# Nanobody mutations against a Paenibacillus DUF3024 protein

The target was a DUF3024 domain-containing protein from Paenibacillus, possibly one domain of a longer chain.

Target sequence: MDDFTKKRIQKIMDHYTENAVPEHVKSQIKISYKFRGNHVTLIEERQAFQSDQWVQMPVAQFRLDEKAWKVYWQDSKGKWHFIDDIEPNEDFETQLKIVDEGHNGMFWG

Starting nanobody (VHH): EVQLVESGGGLVQAGGSLRLSCVASGIDIEYGSMAWYRQPPGNERDWVATINFKGIKYADSVKGRFTVSRDNAKNTLYLQMNSLEPEDTATYYCWDRWNKIWGQGTLVTVSS

This is the structural model for those sequences.
């Protein structure tokens, strides 16, 4: 992915992850993201039960294919699957909104 | 170590109400990422509702009739089901997303 696109997505994800978690739970829950090539992985982090350790769980992965963003979900075995009923879209923020809203329990529970 | 135990299922007439409970151990339900699912006889498990830090979300088929709540002191998740219809007949499961643990399920049968 080119540097202009990467910087644009970074700005969107920085804003999203800084504002996604209500203030009263920020000591227990964090949202972060990672780049790998054309992949952006949205990550939820929380403290383990009765522990100071933080544990990470991938929520969704956005993959840039040509000019469109595809949305992937992770199964219980750690494998990523393309989501057929989420149309690929050139607008990253549209795809992020679908994931944020949960898509019938797929991403957040 | 994590356990989820559902209860409160049974036979109810259409239009009736039931409250399901999911008692949790080995997790702190206050900050939990929890869901209710249901499996109608002979069908796949369908999402019903989710409660997490983002709030509460419902499937369209139950919105306005079902309400999720929790009692942190009892470490218990509830599903209040009102205006029940025969199509709500299913085994209802509590799900803990973080630990990927299902409860054993509780059967709800809605007669016409």
């Amino acid at each position: 992915m080119d540097d202009f696109t990467k910087k644009r997505i970074q700005k969107i994800m920085d804003h999203y992850t800084e504002n996604a978690v209500p203030e009263h739970v920020k000591s227990q829950i964090k949202i972060s993201y990672k780049f790998r090539g054309n992949h952006v992985t949205l990550i939820e982090e929380r403290q383990a039960f009765q522990s100071d350790q933080w544990v990470q769980m991938p929520v969704a992965q956005f993959r840039l294919d040509e000019k469109a963003w595809k949305v992937y979900w992770q199964d219980s075995k750690g494998k990523w699957h393309f989501i057929d009923d989420i149309e690929p879209n050139e607008d990253f923020e549209t795809q992020l909104k679908i994931v944020d809203e949960g898509h019938n329990g797929m991403f957040w529970g | 170590e994590v356990q989820l135990v559902e209860s409160g299922g049974g036979l109810v007439q259409a239009g009736g109400s039931l409250r399901l409970s999911c008692v949790a151990s080995g997790i702190d339900i206050e900050y939990g990422s929890m869901a209710w699912y249901r499996q109608p006889p002979g069908n796949e498990r369908d999402w019903v509702a989710t409660i997490n830090f983002k709030g509460i979300k419902y499937a369209d088929s139950v919105k306005g009739r079902f309400t999720v709540s929790r009692d942190n002191a009892k470490n218990t998740l509830y599903l209040q089901m009102n205006s029940l219809e025969p199509e709500d007949t299913a085994t209802y499961y509590c799900w803990d997303r973080w630990n990927k643990i299902w409860g054993q399920g509780t059967l709800v049968t809605v007669s016409s």

Numbering runs sequentially along each chain, not by an antibody scheme. The site on the target included a largely nonpolar stretch from A20 to I31, strand residues E44 to Q47 and V55 to V59, and the C-terminal segment from D100 to G109.

All structures and binding effects here were computed, with predicted complexes judged by their interface scores, and none was measured. Each trial mutated the current lead, initially the starting nanobody, and was compared with it.

## Trial 1: F53L

Binder F53, in CDR2, packed against target V21, I29, I31 and W108. With leucine there, predicted affinity was far lower. L53 reached only target I29 and E44, and binder Y37 and K54 lost hydrogen bonds to the target backbone. Leucine was probably too small to span this hydrophobic patch.

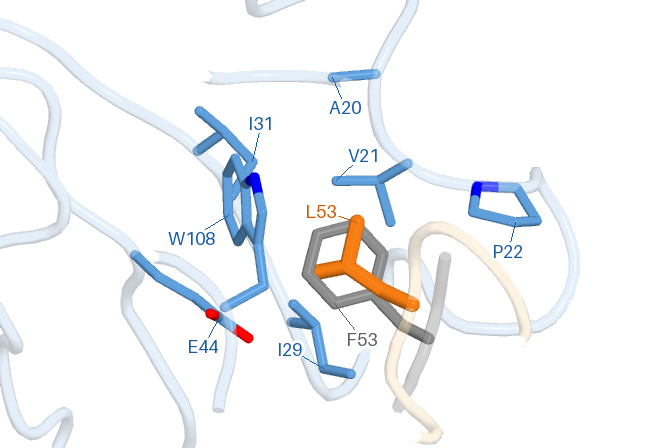
F53L near target V21, I29, I31 and W108, with the old side chain in gray, the new one in orange and target residues in blue. Each close-up shows one of several predicted models, with close polar atoms joined by dashes; only those that persist from model to model count as bonds in the text.

## Trial 2: G32S/K100R

Binder G32 in CDR1 grazed target R46, and binder K100 in CDR3 grazed target S76. The pair scored about level with the current lead and was not kept. S32 made no consistent contact, R100 packed against target S76, and binder Y31 lost its backbone hydrogen bond to target R46.

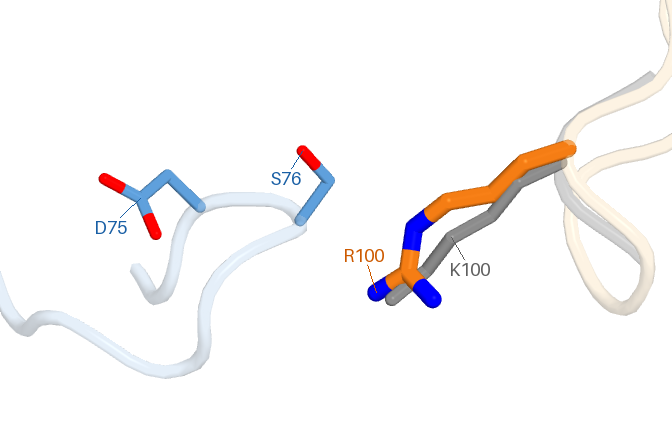
K100R beside target D75 and S76.

## Trial 3: G32K/W95F

Binder G32 and the CDR3 residue W95 lightly touched target R46 and G109, respectively. This variant underperformed badly in silico. K32 placed a positive charge against target R46, while F95 had no stable contact. Binder R97 lost its salt bridge to target E44, and binder Y37 and K54 lost hydrogen bonds. Charge repulsion was a plausible cause, though the smaller ring at 95 may have contributed.

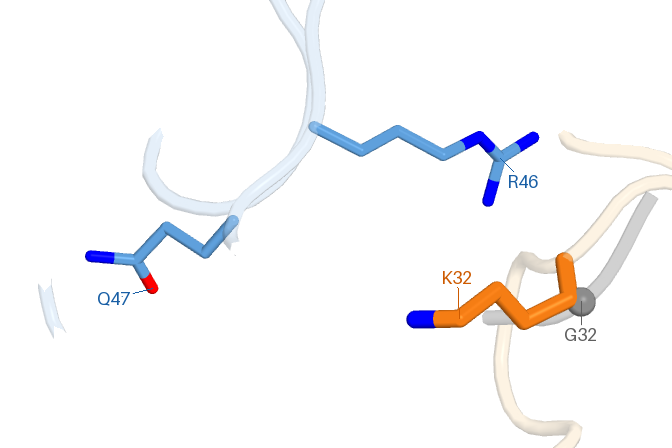
G32K beside target R46 and Q47.

## Trial 4: Y31F

Binder Y31, in CDR1, lay against target V25 and Q28 and made a backbone hydrogen bond to target R46. Removing its hydroxyl left predicted affinity essentially unchanged, and the current lead stayed. F31 kept all these contacts, suggesting that the hydroxyl added little.

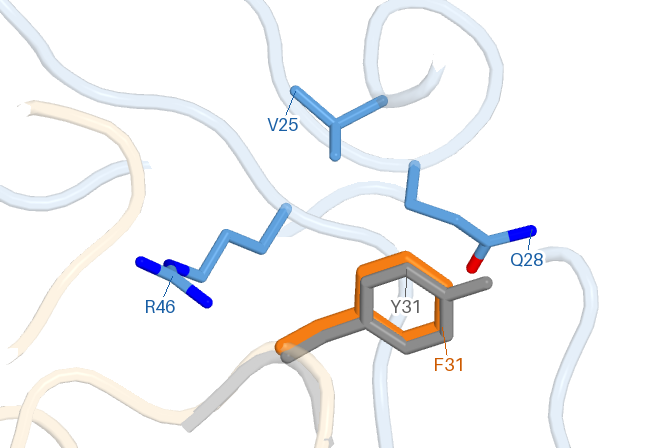
Y31F with target V25, Q28 and R46.

## Trial 5: G32L/S33T

Next to binder G32, which skimmed target R46, binder S33 hydrogen-bonded to the backbone of target W108. The double mutant was inferior by the score. L32 packed against target R46, but T33 only brushed target E44, W108 and G109. The hydrogen bond at 33 disappeared, as did those from binder Y31 and K54 to target R46 and D100. Added bulk at either position may have disturbed the fit.

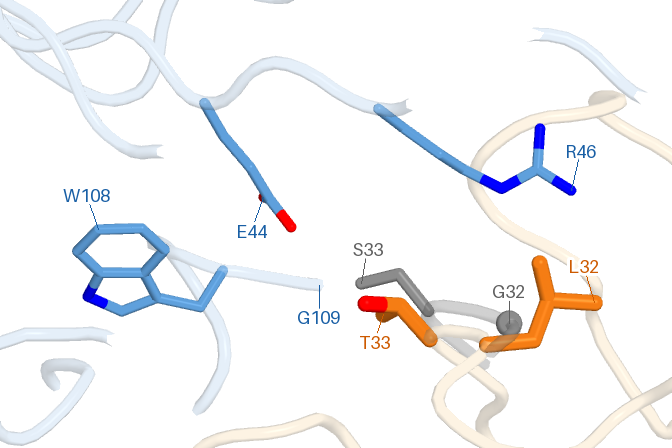
G32L/S33T with target E44, R46, W108 and G109.

## Trial 6: F53S

Serine replaced the binder ring that rested on target V21, I29, I31 and W108. The result was far inferior by the score. S53 hydrogen-bonded to target E44 but packed only against I29, and binder T50 and K54 lost hydrogen bonds to the target backbone. As with leucine, the likely cost was lost hydrophobic coverage, which a new polar contact did not repay.

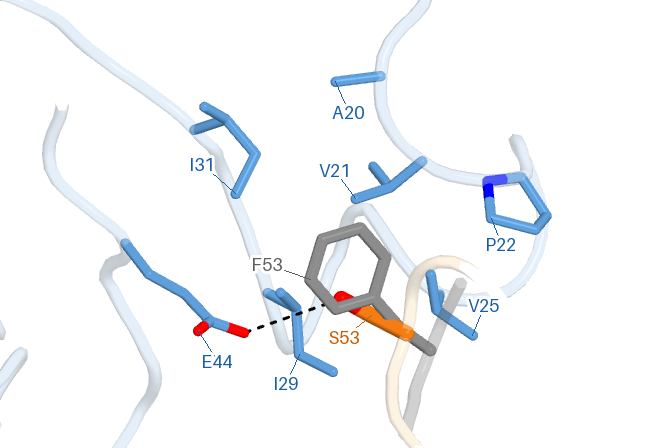
F53S with target V21, I29, I31 and E44.

## Trial 7: F53W/N99D

Binder F53 covered the hydrophobic patch, whereas binder N99 in CDR3 had no persistent target contact. Together these mutations outperformed the current lead in silico, and both were carried forward.

W53 retained target V21, I29, I31 and W108, added A20 and P22, and hydrogen-bonded to E44. Binder D99 formed a salt bridge with target R46, while binder Y31 lost its backbone bond to that residue. Tryptophan offers both a broad face and an NH donor, which seemed to suit a nonpolar patch bordered by a carboxylate. Neither mutation was tried alone, so the gain belonged to the pair.

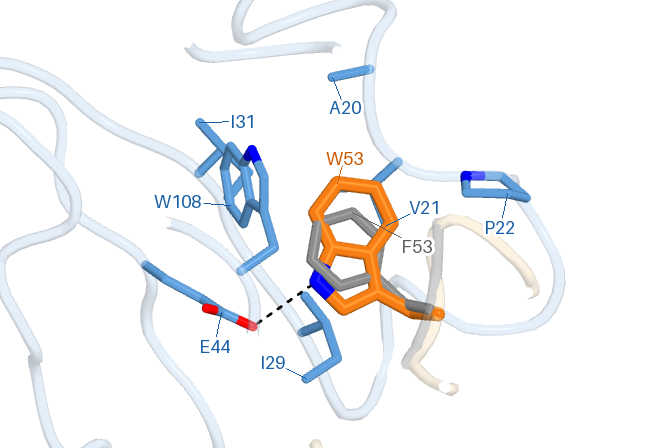
F53W with target A20, V21, P22, I29, I31, E44 and W108.

## Trial 8: S33M/W98F

Binder S33 bonded to the backbone of target W108, and binder W98 in CDR3 lay across target E44 to R46 and V55 to M57. Predicted affinity was lower for this combination. M33 traded the hydrogen bond for packing against target E44 and R46. F98 gained target A48 but gave up E44, E45 and Q56. Binder Y31 regained its bond to target R46, while binder R97 lost one to the backbone of target F107. Reduced strand coverage or crowding at 33 could have explained the decline.

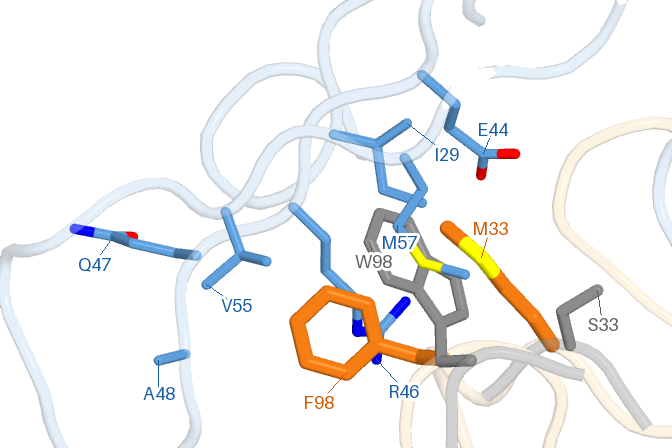
S33M/W98F with target E44, R46, A48, V55 and M57.

## Trial 9: Y31V

In the current lead, binder Y31 packed only against target Q28. Valine performed comparably in silico and was not adopted. It preserved that contact, so an aromatic ring appeared unnecessary here.

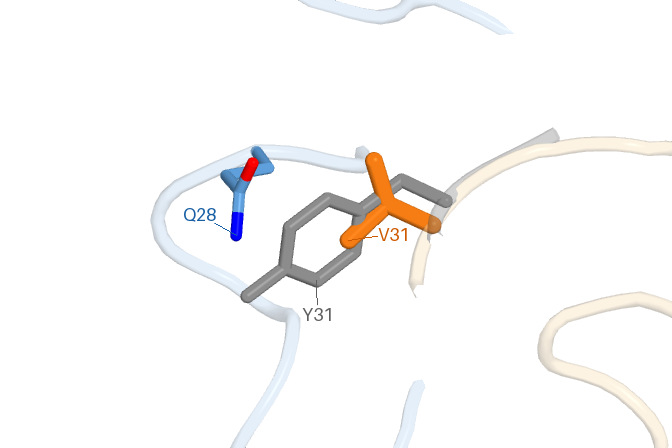
Y31V beside target Q28.

## Trial 10: G26S/D99E

Binder G26 in CDR1 was in marginal contact with target F49, and binder D99 paired with target R46. The score hardly moved, and neither mutation was retained. S26 remained marginal, and E99 made no lasting contact. Meanwhile, binder W53 reached target V25, and binder K57 bonded to the backbone of target E101. Either the salt bridge mattered little or these gains offset its loss.

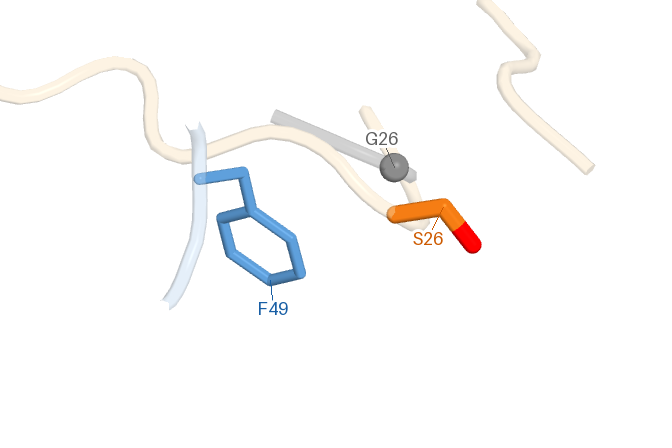
G26S near target F49.

## Trial 11: D28N

Binder D28, in CDR1, only skimmed target F49. Neutralizing it made no appreciable difference to predicted affinity, so aspartate stayed. N28 was equally peripheral, and the charge seemed to have little role.

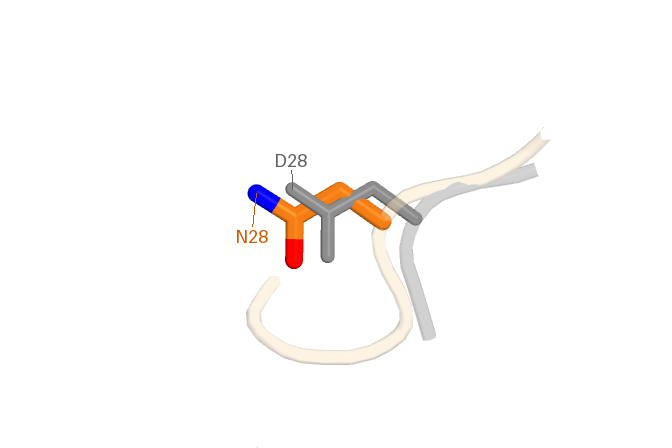
D28N, with no target residue near enough to be drawn.

## Trial 12: S33A

This mutation removed the hydroxyl from binder S33, which hydrogen-bonded to the backbone of target W108. The variant was on a par with the current lead by the score and was set aside. A33 made only slight contact with target W108. The bond thus looked dispensable, making bulk, or the accompanying mutations, a likelier explanation for the threonine and methionine results.

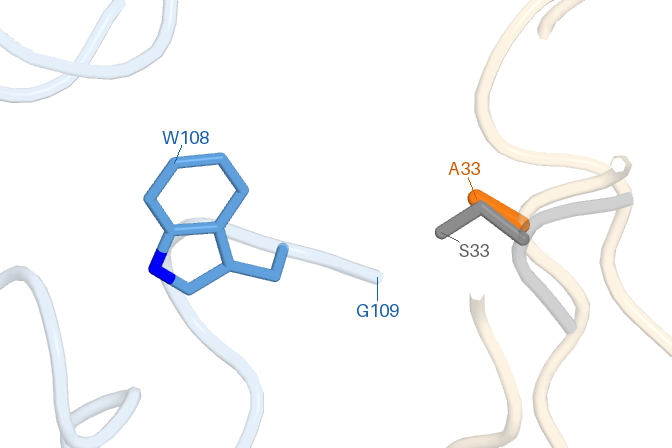
S33A near target W108 and G109.

## Trial 13: T50R

Binder T50, in CDR2, packed against the target's terminal G109 and hydrogen-bonded to its backbone. Arginine gave similar predicted affinity and was not taken forward. R50 kept the packing without the bond. Binder framework residue W47 gained both kinds of contact with target G109, while binder R97 lost its bond to target F107. These exchanges may have roughly cancelled.

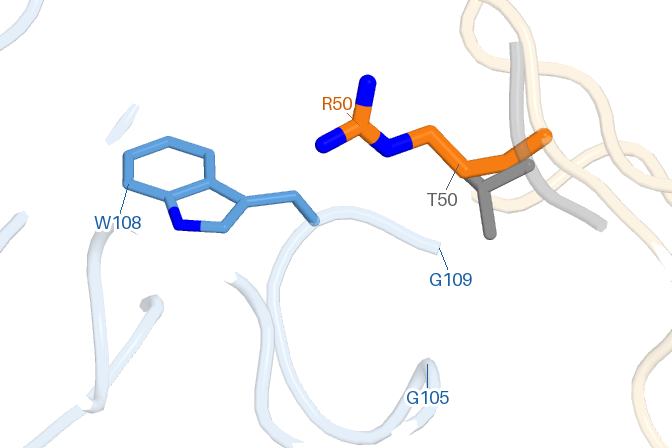
T50R with target G105, W108 and G109.

## Trial 14: K54R

Binder K54, in CDR2, packed against target D100 and W108, and held D100 through a salt bridge and a hydrogen bond to its backbone. Although arginine preserved the charge, it underperformed in silico. R54 kept both polar interactions but no longer packed against target D100, and neighboring binder W53 exchanged target W108 for V25. The broader guanidinium group may have fitted less well, though the contacts did not settle this.

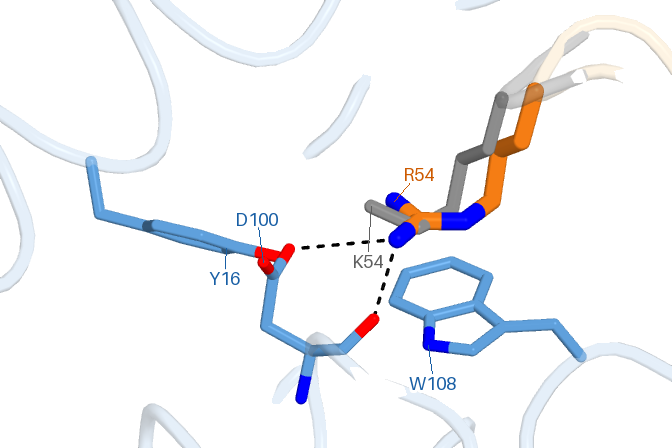
K54R with target Y16, D100 and W108.

## Trial 15: R97Q

Binder R97, in CDR3, formed a salt bridge with target E44, bonded to the backbone of F107, and packed against M57, W108 and G109. Glutamine lowered predicted affinity. Q97 retained only the packing on target G109. Shorter and uncharged, it apparently could not connect the target's strands to its C-terminal segment as arginine had.

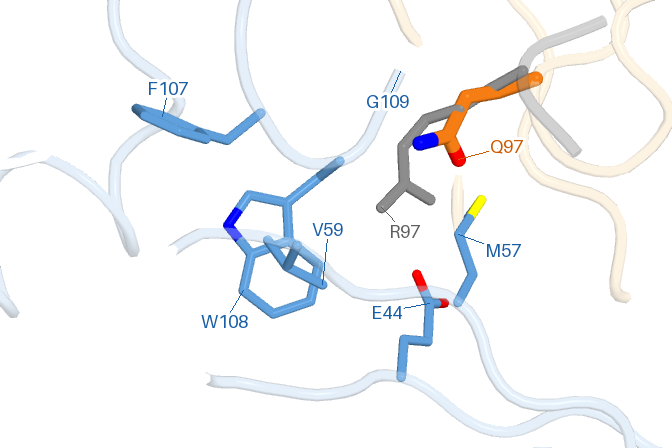
R97Q with target E44, M57, F107, W108 and G109.

## Trial 16: Y31R

Binder Y31 still rested against target Q28 alone. The arginine variant was superior by the score and became the current lead. R31 both packed against target Q28 and hydrogen-bonded to it. Binder W53 added target V25 and binder K57 bonded to the backbone of target E101, while binder K54 lost packing on target D100. The contacts with V25 and E101 had also appeared in trial 10 without benefit, so a flexible donor reaching the glutamine was the likelier advantage over tyrosine, phenylalanine and valine.

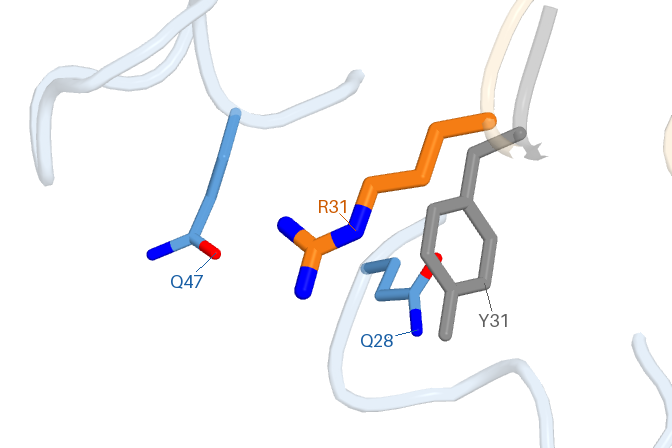
Y31R with target Q28 and Q47.

## Trial 17: D28N

With R31 now in place, binder D28, still at the edge of target F49, was again changed to asparagine. The two designs performed alike in silico, and aspartate remained. N28 packed more fully against target F49, evidently to little effect.

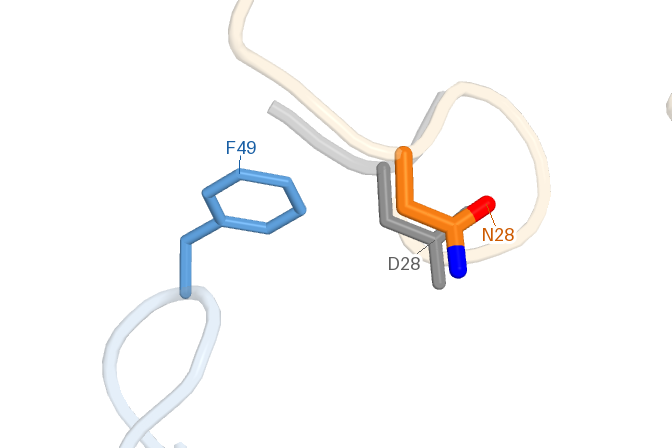
D28N beside target F49.

## Trial 18: T50N

In the current lead, binder T50 packed against target G109 without a steady hydrogen bond. Asparagine raised predicted affinity and was kept. N50 made the same contact, and binder Y37 lost its hydrogen bond to the backbone of target G109. The contacts did not explain the improvement.

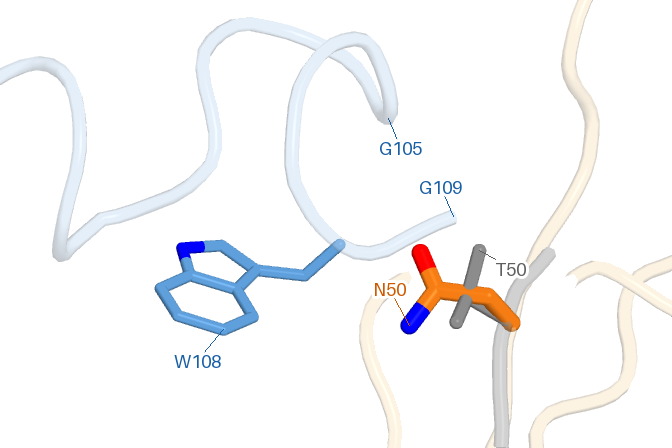
T50N with target G105, W108 and G109.

## The resulting design

The best design carried Y31R/T50N/F53W/N99D. It was far superior to the starting nanobody by the score, and its interface was predicted with confidence.

Final sequence: EVQLVESGGGLVQAGGSLRLSCVASGIDIERGSMAWYRQPPGNERDWVANINWKGIKYADSVKGRFTVSRDNAKNTLYLQMNSLEPEDTATYYCWDRWDKIWGQGTLVTVSS

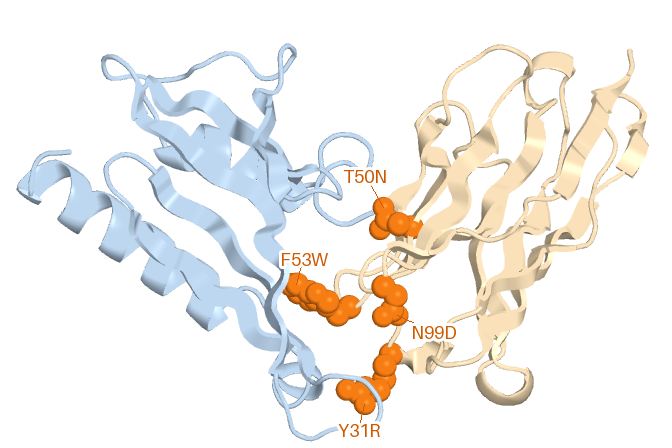
The whole final complex, with the target in pale blue, the binder in pale orange and side chains that differ from the start as orange spheres.

## What this target wants from a binder

The predictions favored a large aromatic at binder position 53, covering target V21, I29, I31 and W108. Tryptophan extended this to target A20, P22 and E44, although it was tested only alongside N99D, whose salt bridge was not a steady feature of the final interface. They also favored two basic binder residues facing acidic partners: lysine at 54 for target D100, and arginine at 97 for target E44 and the C-terminal segment.

Arginine was preferred at binder position 31, where it bonded to target Q28, and asparagine at 50, for unclear reasons. Binder W98 covered the target's strands and looked worth preserving, though its replacement was never isolated. In the final model, binder W47 also packed against target N104 and G105, and binder N52 and K57 bonded to the backbones of target W108 and E101.

The predictions argued against shrinking binder residue 53, swapping K54 for arginine, or replacing R97 with glutamine. More tentatively, since the evidence came from paired mutations, they disfavored bulk at binder positions 32 and 33, especially a positive charge at 32 beside target R46. The mutations tried at binder positions 26, 28 and 100 offered no evident gain.